# Mutations in a nanobody designed against a PadR family regulator

The target was a PadR family transcriptional regulator from Bacillales, possibly a single domain of the protein. The site was a largely helical surface with an adjoining loop, mixing hydrophobic, polar and charged side chains. Structures and outcomes were computed rather than measured, so every statement about binding rests on a prediction for the modelled interface.

Target sequence: MNSLAYAILGVVSRTPVSGYDLGKRLELLWAANLSQIYPILSKLEEKELVRYELIEQIGKPNKKKYYVTEKGTQKLRTWIQEIPAEPIIRDEFIIKFYSIWLTDSEVAIQLLNNRKKIYLKKQQHFSEEVKKMEEDPTIDPTDKTLNHFSRYLLLTRRIRIFQFELDWCDDVLRLINQHN

Starting nanobody: QVQLQESGGGLVQPGGSLRLSCAASGLTFIINAMGWFRQAPGKEREFVAMINFLGDYTDYADSVKGRFTISRDNGKNTVYLQMDSLKPEDTAVYYCAASLRLLYRPLRPSDANSWGQGTQVTVSS

Predicted structure:
């Protein structure tokens, strides 16, 4: 089983979910589209790690709502205890910026502004998720004994990473504009 | 562990200004909101102002709106409280508080994971 399979298993173990809604819930962990998700859900079901129930919808095809099995919970519990592989980060912007000396400052400004636009949108998206948790009176996202705590820590961590990227872009734009 | 160090308190005449600073040290990466409370003698600690890490939410007690301004410098892990048009009723010990929560509502004492030692502000003729 690959990391995306365990990410899907982790989301389903937290709450029953449709395959359609899985894509949205995976955004914090592993970017994936439905064409990547559905084959893995089928494999997880074949291995008896998840099961589904058909839910009738008015005016729409029936949807599958996925539940984790006891076997799935045990598989995930064992996998969590294994030392994770070193992360690999690939960022095309970094590659382009490494060679930015081959271009003029207008290209650098354009690349930096585009990067800011992407990260601002992502930060707003995840800030909305945190806001929903903060507004829900039934959730204490800082209670270490509940499953909300780990998700809250990962969300706020992601938001800080995006803020770092935004600040870095602004600092570089400042440096470029000071050279006249 | 997060440690908070306040500074900038003192004695000032009515209508004067002070700027409080609160510098965080230790495990500062987990701080997602900071704010100020104050406590006058014989009174309970009351909320003054807060700002979250992103700066997209700030809040003030009604008694200080328009006179006090909170700001942050995340690079220095520091929050500031600019206090203008000070009144005798602003006399109190001012406490800095930090929370691991990224709040979109007023900071409550129960949200605070760390507190500073306090700095005295005295407004008198």
């Amino acid at each position: 089983m690959n990391s995306l399979a365990y990410a899907i298993l982790g989301v389903v173990s937290r709450t029953p979910v449709s395959g359609y809604d899985l894509g949205k819930r995976l955004e914090l962990l592993w970017a994936a589209n439905l064409s990547q998700i559905y084959p893995i859900l089928s494999k997880l079901e074949e291995k008896e790690l998840v099961r589904y129930e058909l839910i009738e919808q008015i005016g729409k095809p029936n949807k599958k709502k996925y539940y984790v099995t006891e076997k799935g919970t045990q598989k995930l519990r064992t996998w969590i205890q294994e030392i994770p592989a070193e992360p690999i980060i690939r960022d095309e912007f970094i590659i382009k910026f490494y060679s930015i000396w081959l271009t003029d400052s207008e290209v650098a400004i354009q690349l930096l502004n585009n990067r800011k636009k992407i990260y601002l949108k992502k930060q707003q998206h995840f800030s909305e998720e945190v806001k929903k948790m903060e507004e829900d009176p039934t959730i204490d996202p800082t209670d270490k004994t509940l499953n909300h705590f780990s998700r809250y820590l990962l969300l706020t961590r992601r938001i800080r990473i995006f803020q770092f990227e935004l600040d870095w872009c602004d600092d570089v734009l400042r440096l470029i504009n000071q050279h006249n | 562990q997060v440690q908070l160090q306040e500074s900038g308190g003192g004695l000032v005449q009515p209508g004067g200004s002070l700027r409080l600073s609160c510098a965080a040290s230790g495990l500062t990466f987990i701080i997602n909101a900071m704010g100020w409370f104050r406590q006058a003698p014989g009174k309970e600690r009351e909320f003054v102002a807060m700002i979250n890490f992103l700066g997209d939410y700030t809040d003030y007690a009604d008694s200080v709106k328009g006179r006090f301004t909170i700001s942050r410098d995340n690079g220095k892990n520091t929050v500031y409280l600019q206090m203008d048009s000070l009144k005798p009723e602003d006399t109190a010990v001012y406490y800095c508080a930090a929370s691991l929560r990224l709040l979109y509502r007023p900071l409550r004492p129960s949200d605070a994971n760390s507190w500073g030692q306090g700095t005295q502000v005295t407004v008198s003729s």

Numbering runs sequentially along each chain and follows no antibody scheme. Initially, the nanobody's CDR1 lay against target Thr156 and Arg160, and its CDR2 against Gln123, Ile159, Arg160 and Gln163. CDR3 reached from target Val130, Lys131 and Glu134 to Tyr152 and the loop at Asp140–Thr142. Mutations always refer to the nanobody, and the starting design served as the first lead.

1. Leu103Phe, in CDR3, left the ranking essentially unchanged and was not kept. The leucine had only grazed target Glu134. The variant could not be placed with confidence, so contacts could not explain the result.

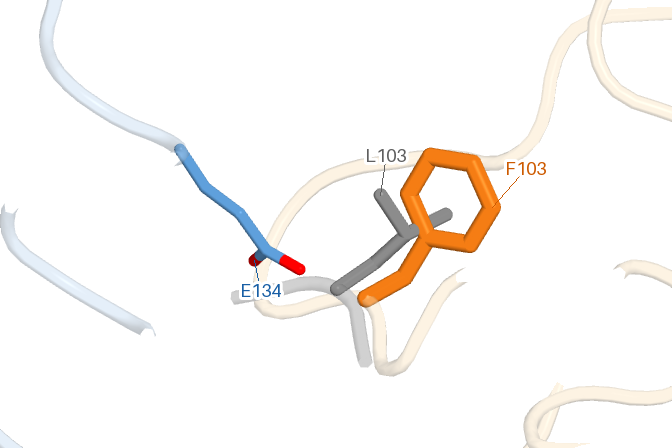
Leu103Phe near target Glu134, with the old side chain in gray, the new one in orange and target residues in blue. Each close-up shows one of several predicted models, with close polar atoms joined by dashes; some don't hold up in repeat predictions, and the text doesn't count them.

2. Tyr104Trp, in CDR3, ranked better and became the current lead. Tyrosine had packed against target Lys131, whereas the larger indole also covered Ser127 and Val130, probably burying more of the helix. The backbones of nanobody Leu102 and Leu103 gained hydrogen bonds to target Glu134, although nanobody Arg101 lost its salt bridge to that residue.

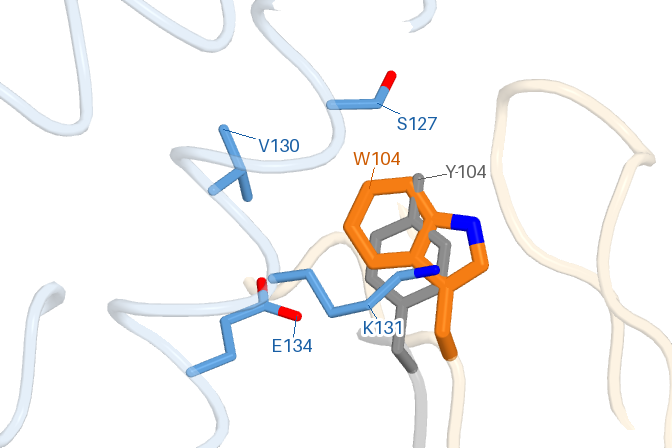
Tyr104Trp with target Ser127, Val130, Lys131 and Glu134.

3. Leu54Ile in CDR2 and Leu100Glu in CDR3 were together predicted to strengthen binding, and both were carried forward. Ile54 stayed against target Gln123 and Ile159 but left Gln163. Glu100 kept the packing on target Thr142 and added a backbone hydrogen bond to Tyr152, while nanobody Arg101 renewed contact with target Glu134. A better-seated CDR3 was plausible, but neither mutation was tested alone.

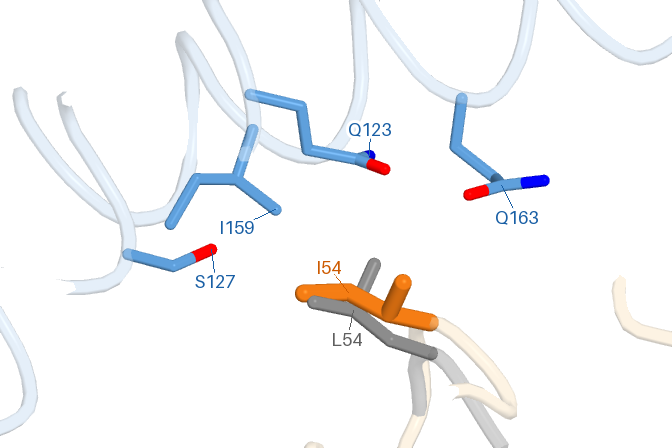
Leu54Ile with target Gln123, Ser127, Ile159 and Gln163.

4. With Leu102Pro, in CDR3, predicted binding was much weaker, and the current lead stood. Leucine had packed on target Val130 and hydrogen-bonded through its backbone to Glu134; proline merely brushed Glu134 and Tyr152. Nanobody Glu100 and Arg101 also lost hydrogen bonds. Proline has no amide hydrogen and restricts the backbone, which probably distorted this stretch of the loop.

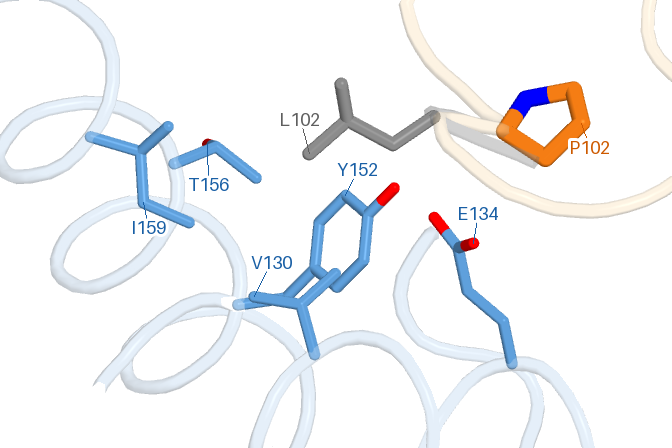
Leu102Pro with target Val130, Glu134, Tyr152, Thr156 and Ile159.

5. Asn32Thr, in CDR1, ranked far worse and was discarded. In the current lead, the asparagine hydrogen-bonded to target Arg160. The shorter, branched threonine may have been unable to do so, but the variant's placement was too uncertain to confirm this.

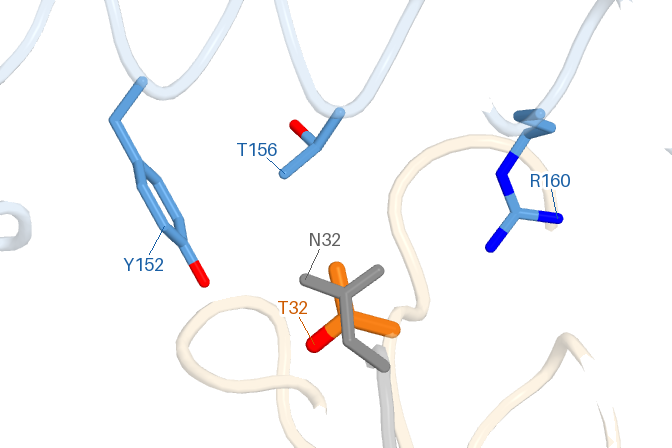
Asn32Thr with target Tyr152, Thr156 and Arg160.

6. The CDR2 reversion Ile54Leu, combined with Glu100Tyr in CDR3, was predicted to weaken binding and was not adopted. Leu54 retained target Ile159 but lost Gln123. Tyr100 preserved the backbone hydrogen bond to target Tyr152 but no longer packed on Thr142. Either loss of packing could have been responsible.

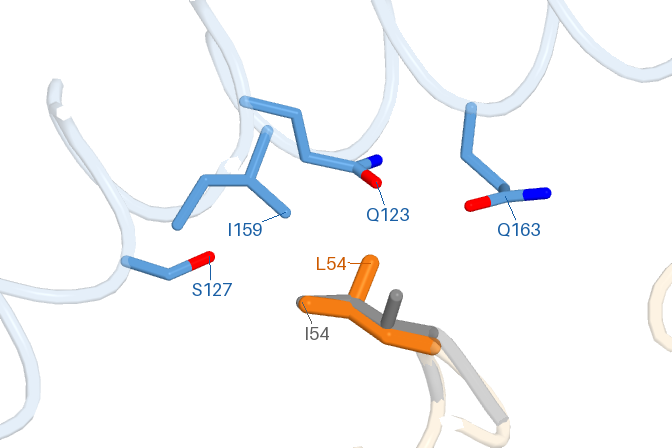
Ile54Leu with target Gln123, Ser127, Ile159 and Gln163.

7. Phe29Ser and Ile31Thr, both in CDR1, gave stronger predicted binding, and the pair entered the current lead. Both positions hydrogen-bonded to target Arg160 through the backbone before and after, so the hydrophobic side chains appeared dispensable. Nanobody Thr28 now joined them, suggesting that smaller polar residues let the loop settle around the arginine. In CDR3, Arg101 regained its salt bridge to target Glu134 while losing that to Asp140, and Glu100 lost its bond to target Tyr152.

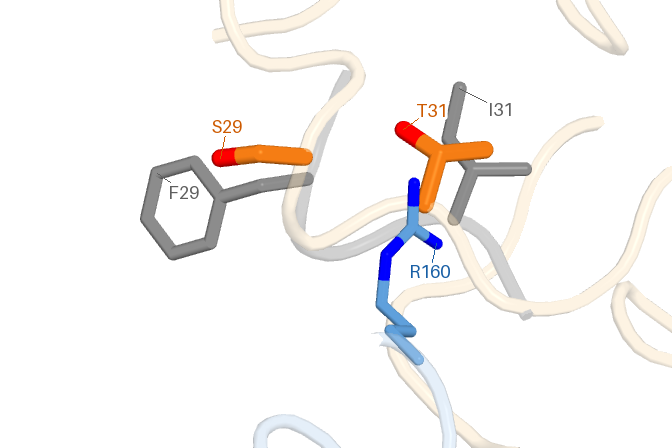
Phe29Ser and Ile31Thr with target Arg160.

8. Thr31Trp in CDR1 with Arg101Lys in CDR3 ranked far below the current lead and was dropped. Trp31 kept the backbone bond to target Arg160. Arg101 had packed on target Glu134, Pro141 and Thr142 and formed a salt bridge with Glu134, whereas lysine touched only Thr142. Positive charge alone may not have replaced arginine's reach and flat guanidinium group, although the bulky tryptophan could also have contributed.

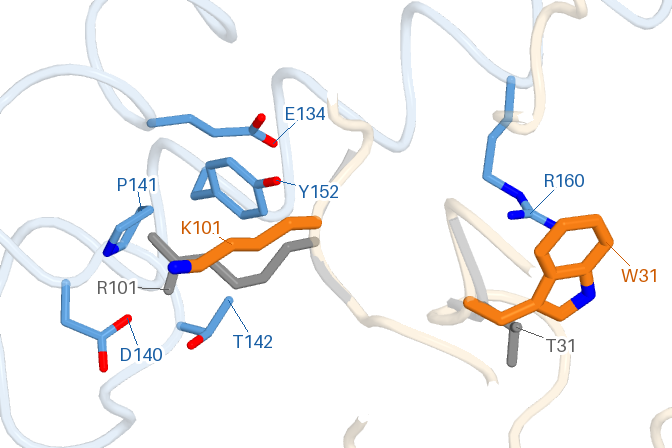
Arg101Lys and Thr31Trp with target Glu134, Asp140, Pro141, Thr142, Tyr152 and Arg160.

9. For Thr28Asn in CDR1 plus Leu103Phe in CDR3, predicted binding was much weaker, and neither was retained. Asn28 made no stable target contact, forfeiting the threonine's backbone bond to target Arg160. Phe103 packed on target Glu134 as leucine had. Since Leu103Phe was neutral in trial 1, Thr28Asn was the likelier cause, though the background had since changed.

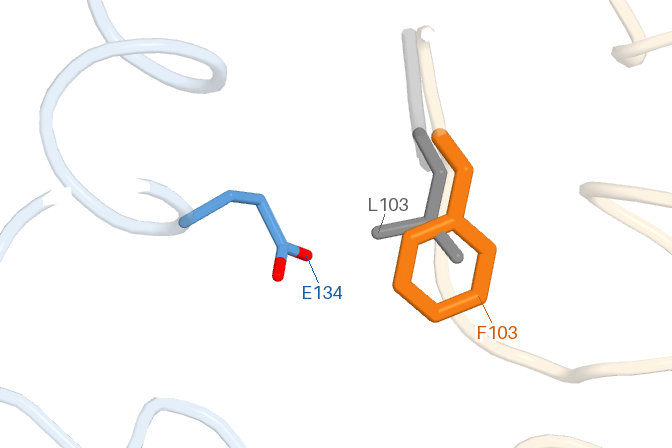
Leu103Phe with target Glu134.

10. Phe53Leu in CDR2 and Leu103Glu in CDR3 together ranked far worse, leaving the current lead in place. Phe53 had rested on target Arg160 and Gln163, and Leu103 on target Glu134. No reliable binding geometry emerged. Removing an aromatic face from beside an arginine, or placing an acid next to another acid, could each have been costly.

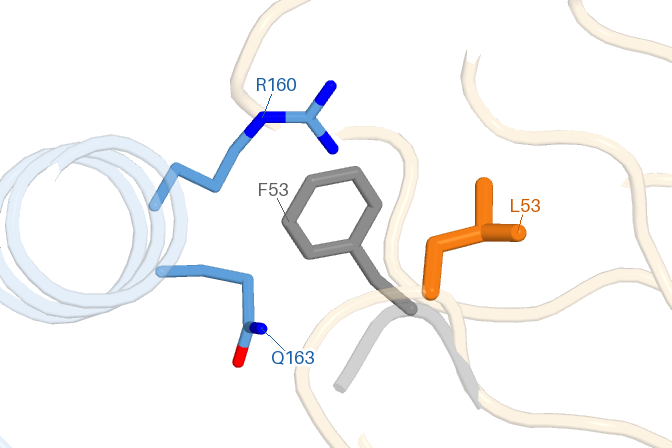
Phe53Leu, with the variant laid onto the earlier design's pose, beside target Arg160 and Gln163.

11. Thr31Ile and Asn32Leu, in CDR1, were predicted to weaken binding greatly and were set aside. Ile31 maintained the backbone bond to target Arg160. Leu32 packed on target Thr156 and Arg160, but its nonpolar side chain could not supply asparagine's hydrogen bond, and nanobody Thr28 lost its bond to Arg160 as well. Together with trial 5, this suggested that position 32 needed the amide.

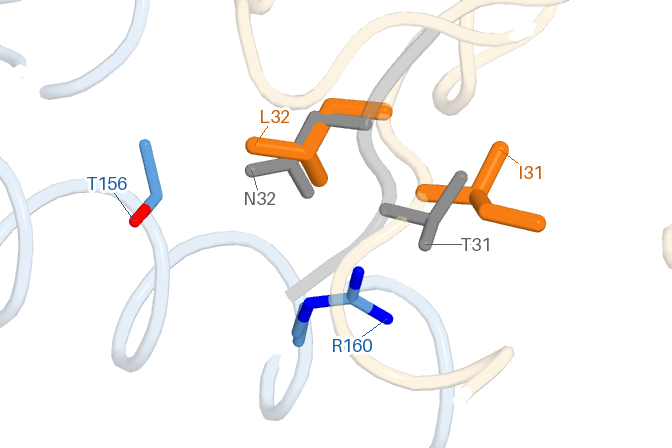
Asn32Leu and Thr31Ile with target Thr156 and Arg160.

12. The CDR3 pair Leu102Tyr and Trp104Tyr ranked worse and was not carried forward. Leu102 had by now packed on target Thr156 and Ile159, with a backbone bond to Tyr152. Tyr102 instead lay against Glu134, Pro141 and Thr142 and hydrogen-bonded to Asp140. Tyr104 kept the tryptophan's partners and added hydrogen bonds to target Ser127 and Glu134. However, nanobody Thr28 and Asn32 lost their bonds to target Arg160, so the new CDR3 contacts may have come at the expense of CDR1.

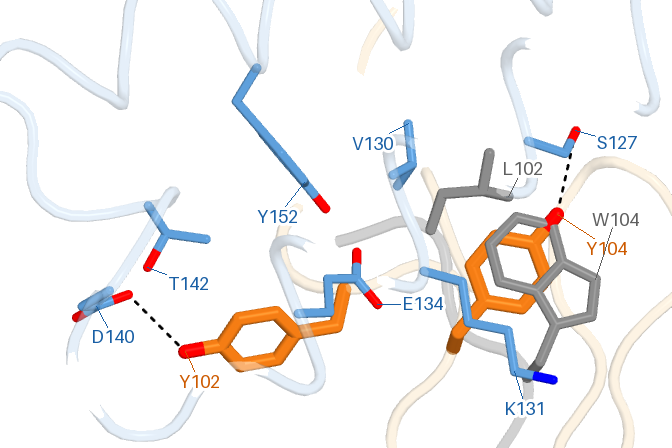
Leu102Tyr and Trp104Tyr with target Ser127, Val130, Lys131, Glu134, Asp140, Thr142 and Tyr152.

13. Predicted binding was far weaker with Ser29Gly in CDR1 and Leu102Asp in CDR3, and the current lead was kept. The variant's position on the target was uncertain. Aspartate would have brought a charge to the patch at target Thr156 and Ile159, while glycine might have loosened the backbone that bonded to Arg160.

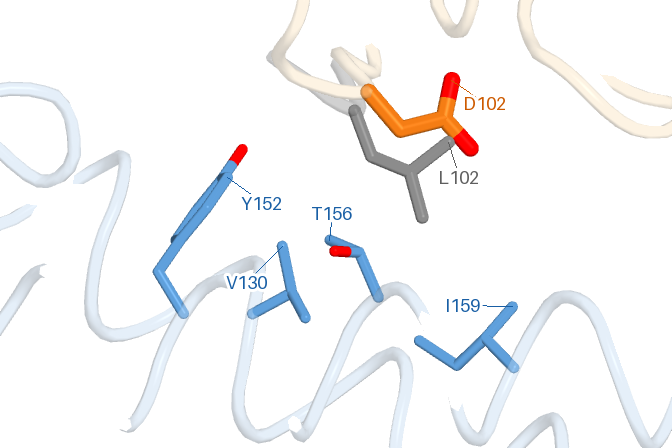
Leu102Asp, with the variant laid onto the earlier design's pose, beside target Val130, Tyr152, Thr156 and Ile159.

14. Ile54Trp in CDR2 with Leu102Ile in CDR3 also ranked far worse and was rejected. Both original residues had packed on target Ile159, and the variant could not be docked reliably. Tryptophan may have been too large for the space beside target Gln123, or isoleucine's branching near the backbone may have fitted poorly at position 102.

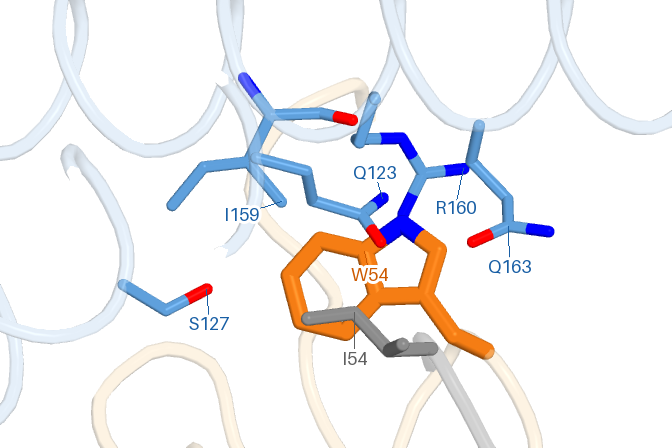
Ile54Trp, with the variant laid onto the earlier design's pose, beside target Gln123, Ser127, Ile159, Arg160 and Gln163.

15. Ile30Phe in CDR1 and Glu100Ile in CDR3 made no appreciable difference to predicted binding, so the current lead remained. Both original residues had been marginal to the interface. Phe30 now packed on target Leu153 and Ile100 on target Thr142, and nanobody Arg101 regained its salt bridge to target Asp140. Nanobody Leu102 lost contact with target Thr156, perhaps offsetting these additions.

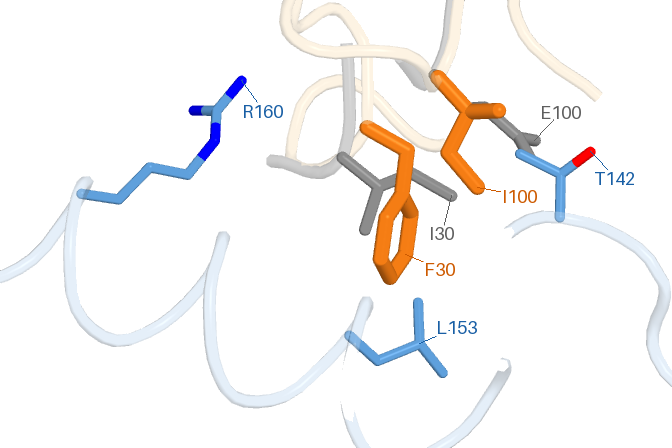
Glu100Ile and Ile30Phe with target Thr142, Leu153 and Arg160.

The best design overall came from trial 7 and carried Phe29Ser, Ile31Thr, Leu54Ile, Leu100Glu and Tyr104Trp. It ranked far better than the start, and its interface was predicted with confidence.

Final nanobody: QVQLQESGGGLVQPGGSLRLSCAASGLTSITNAMGWFRQAPGKEREFVAMINFIGDYTDYADSVKGRFTISRDNGKNTVYLQMDSLKPEDTAVYYCAASERLLWRPLRPSDANSWGQGTQVTVSS

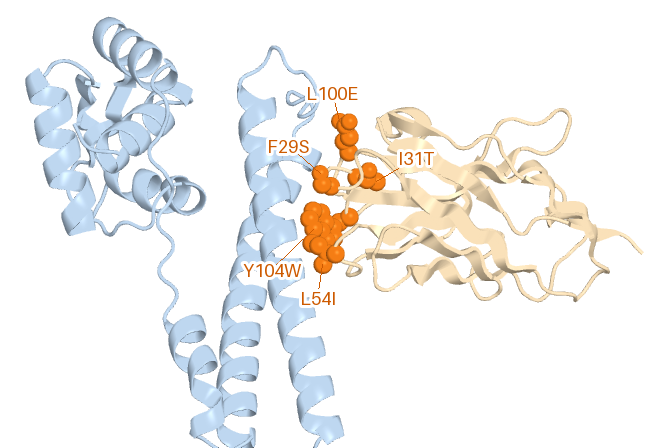
The final complex, with the target in pale blue, the nanobody in pale orange and side chains that differ from the start as orange spheres.

## What the predictions favored

At target Arg160, the predictions favored a CDR1 that offered backbone hydrogen bonds from Thr28, Ser29 and Thr31, with small polar side chains at these positions and the amide of Asn32 alongside. In CDR2, they favored aromatic Phe53 against target Arg160 and Gln163, and compact Ile54 against Gln123 and Ile159.

In CDR3, the preferred residues were Arg101 at target Glu134 and the Pro141–Thr142 loop, Leu102 on Thr156 and Ile159, a hydrophobic residue at 103, and Trp104 across Ser127, Val130 and Lys131. Nanobody positions 30 and 100 appeared more tolerant.

The clearest changes to avoid were proline at 102 and threonine at 32, each tested alone. Evidence from paired mutations also argued against asparagine at 28, leucine at 32 or 53, tryptophan at 54, lysine at 101, other replacements of Leu102 and an acid at 103. Extra contacts did not improve the ranking when the hydrogen bonds to target Arg160 were disrupted.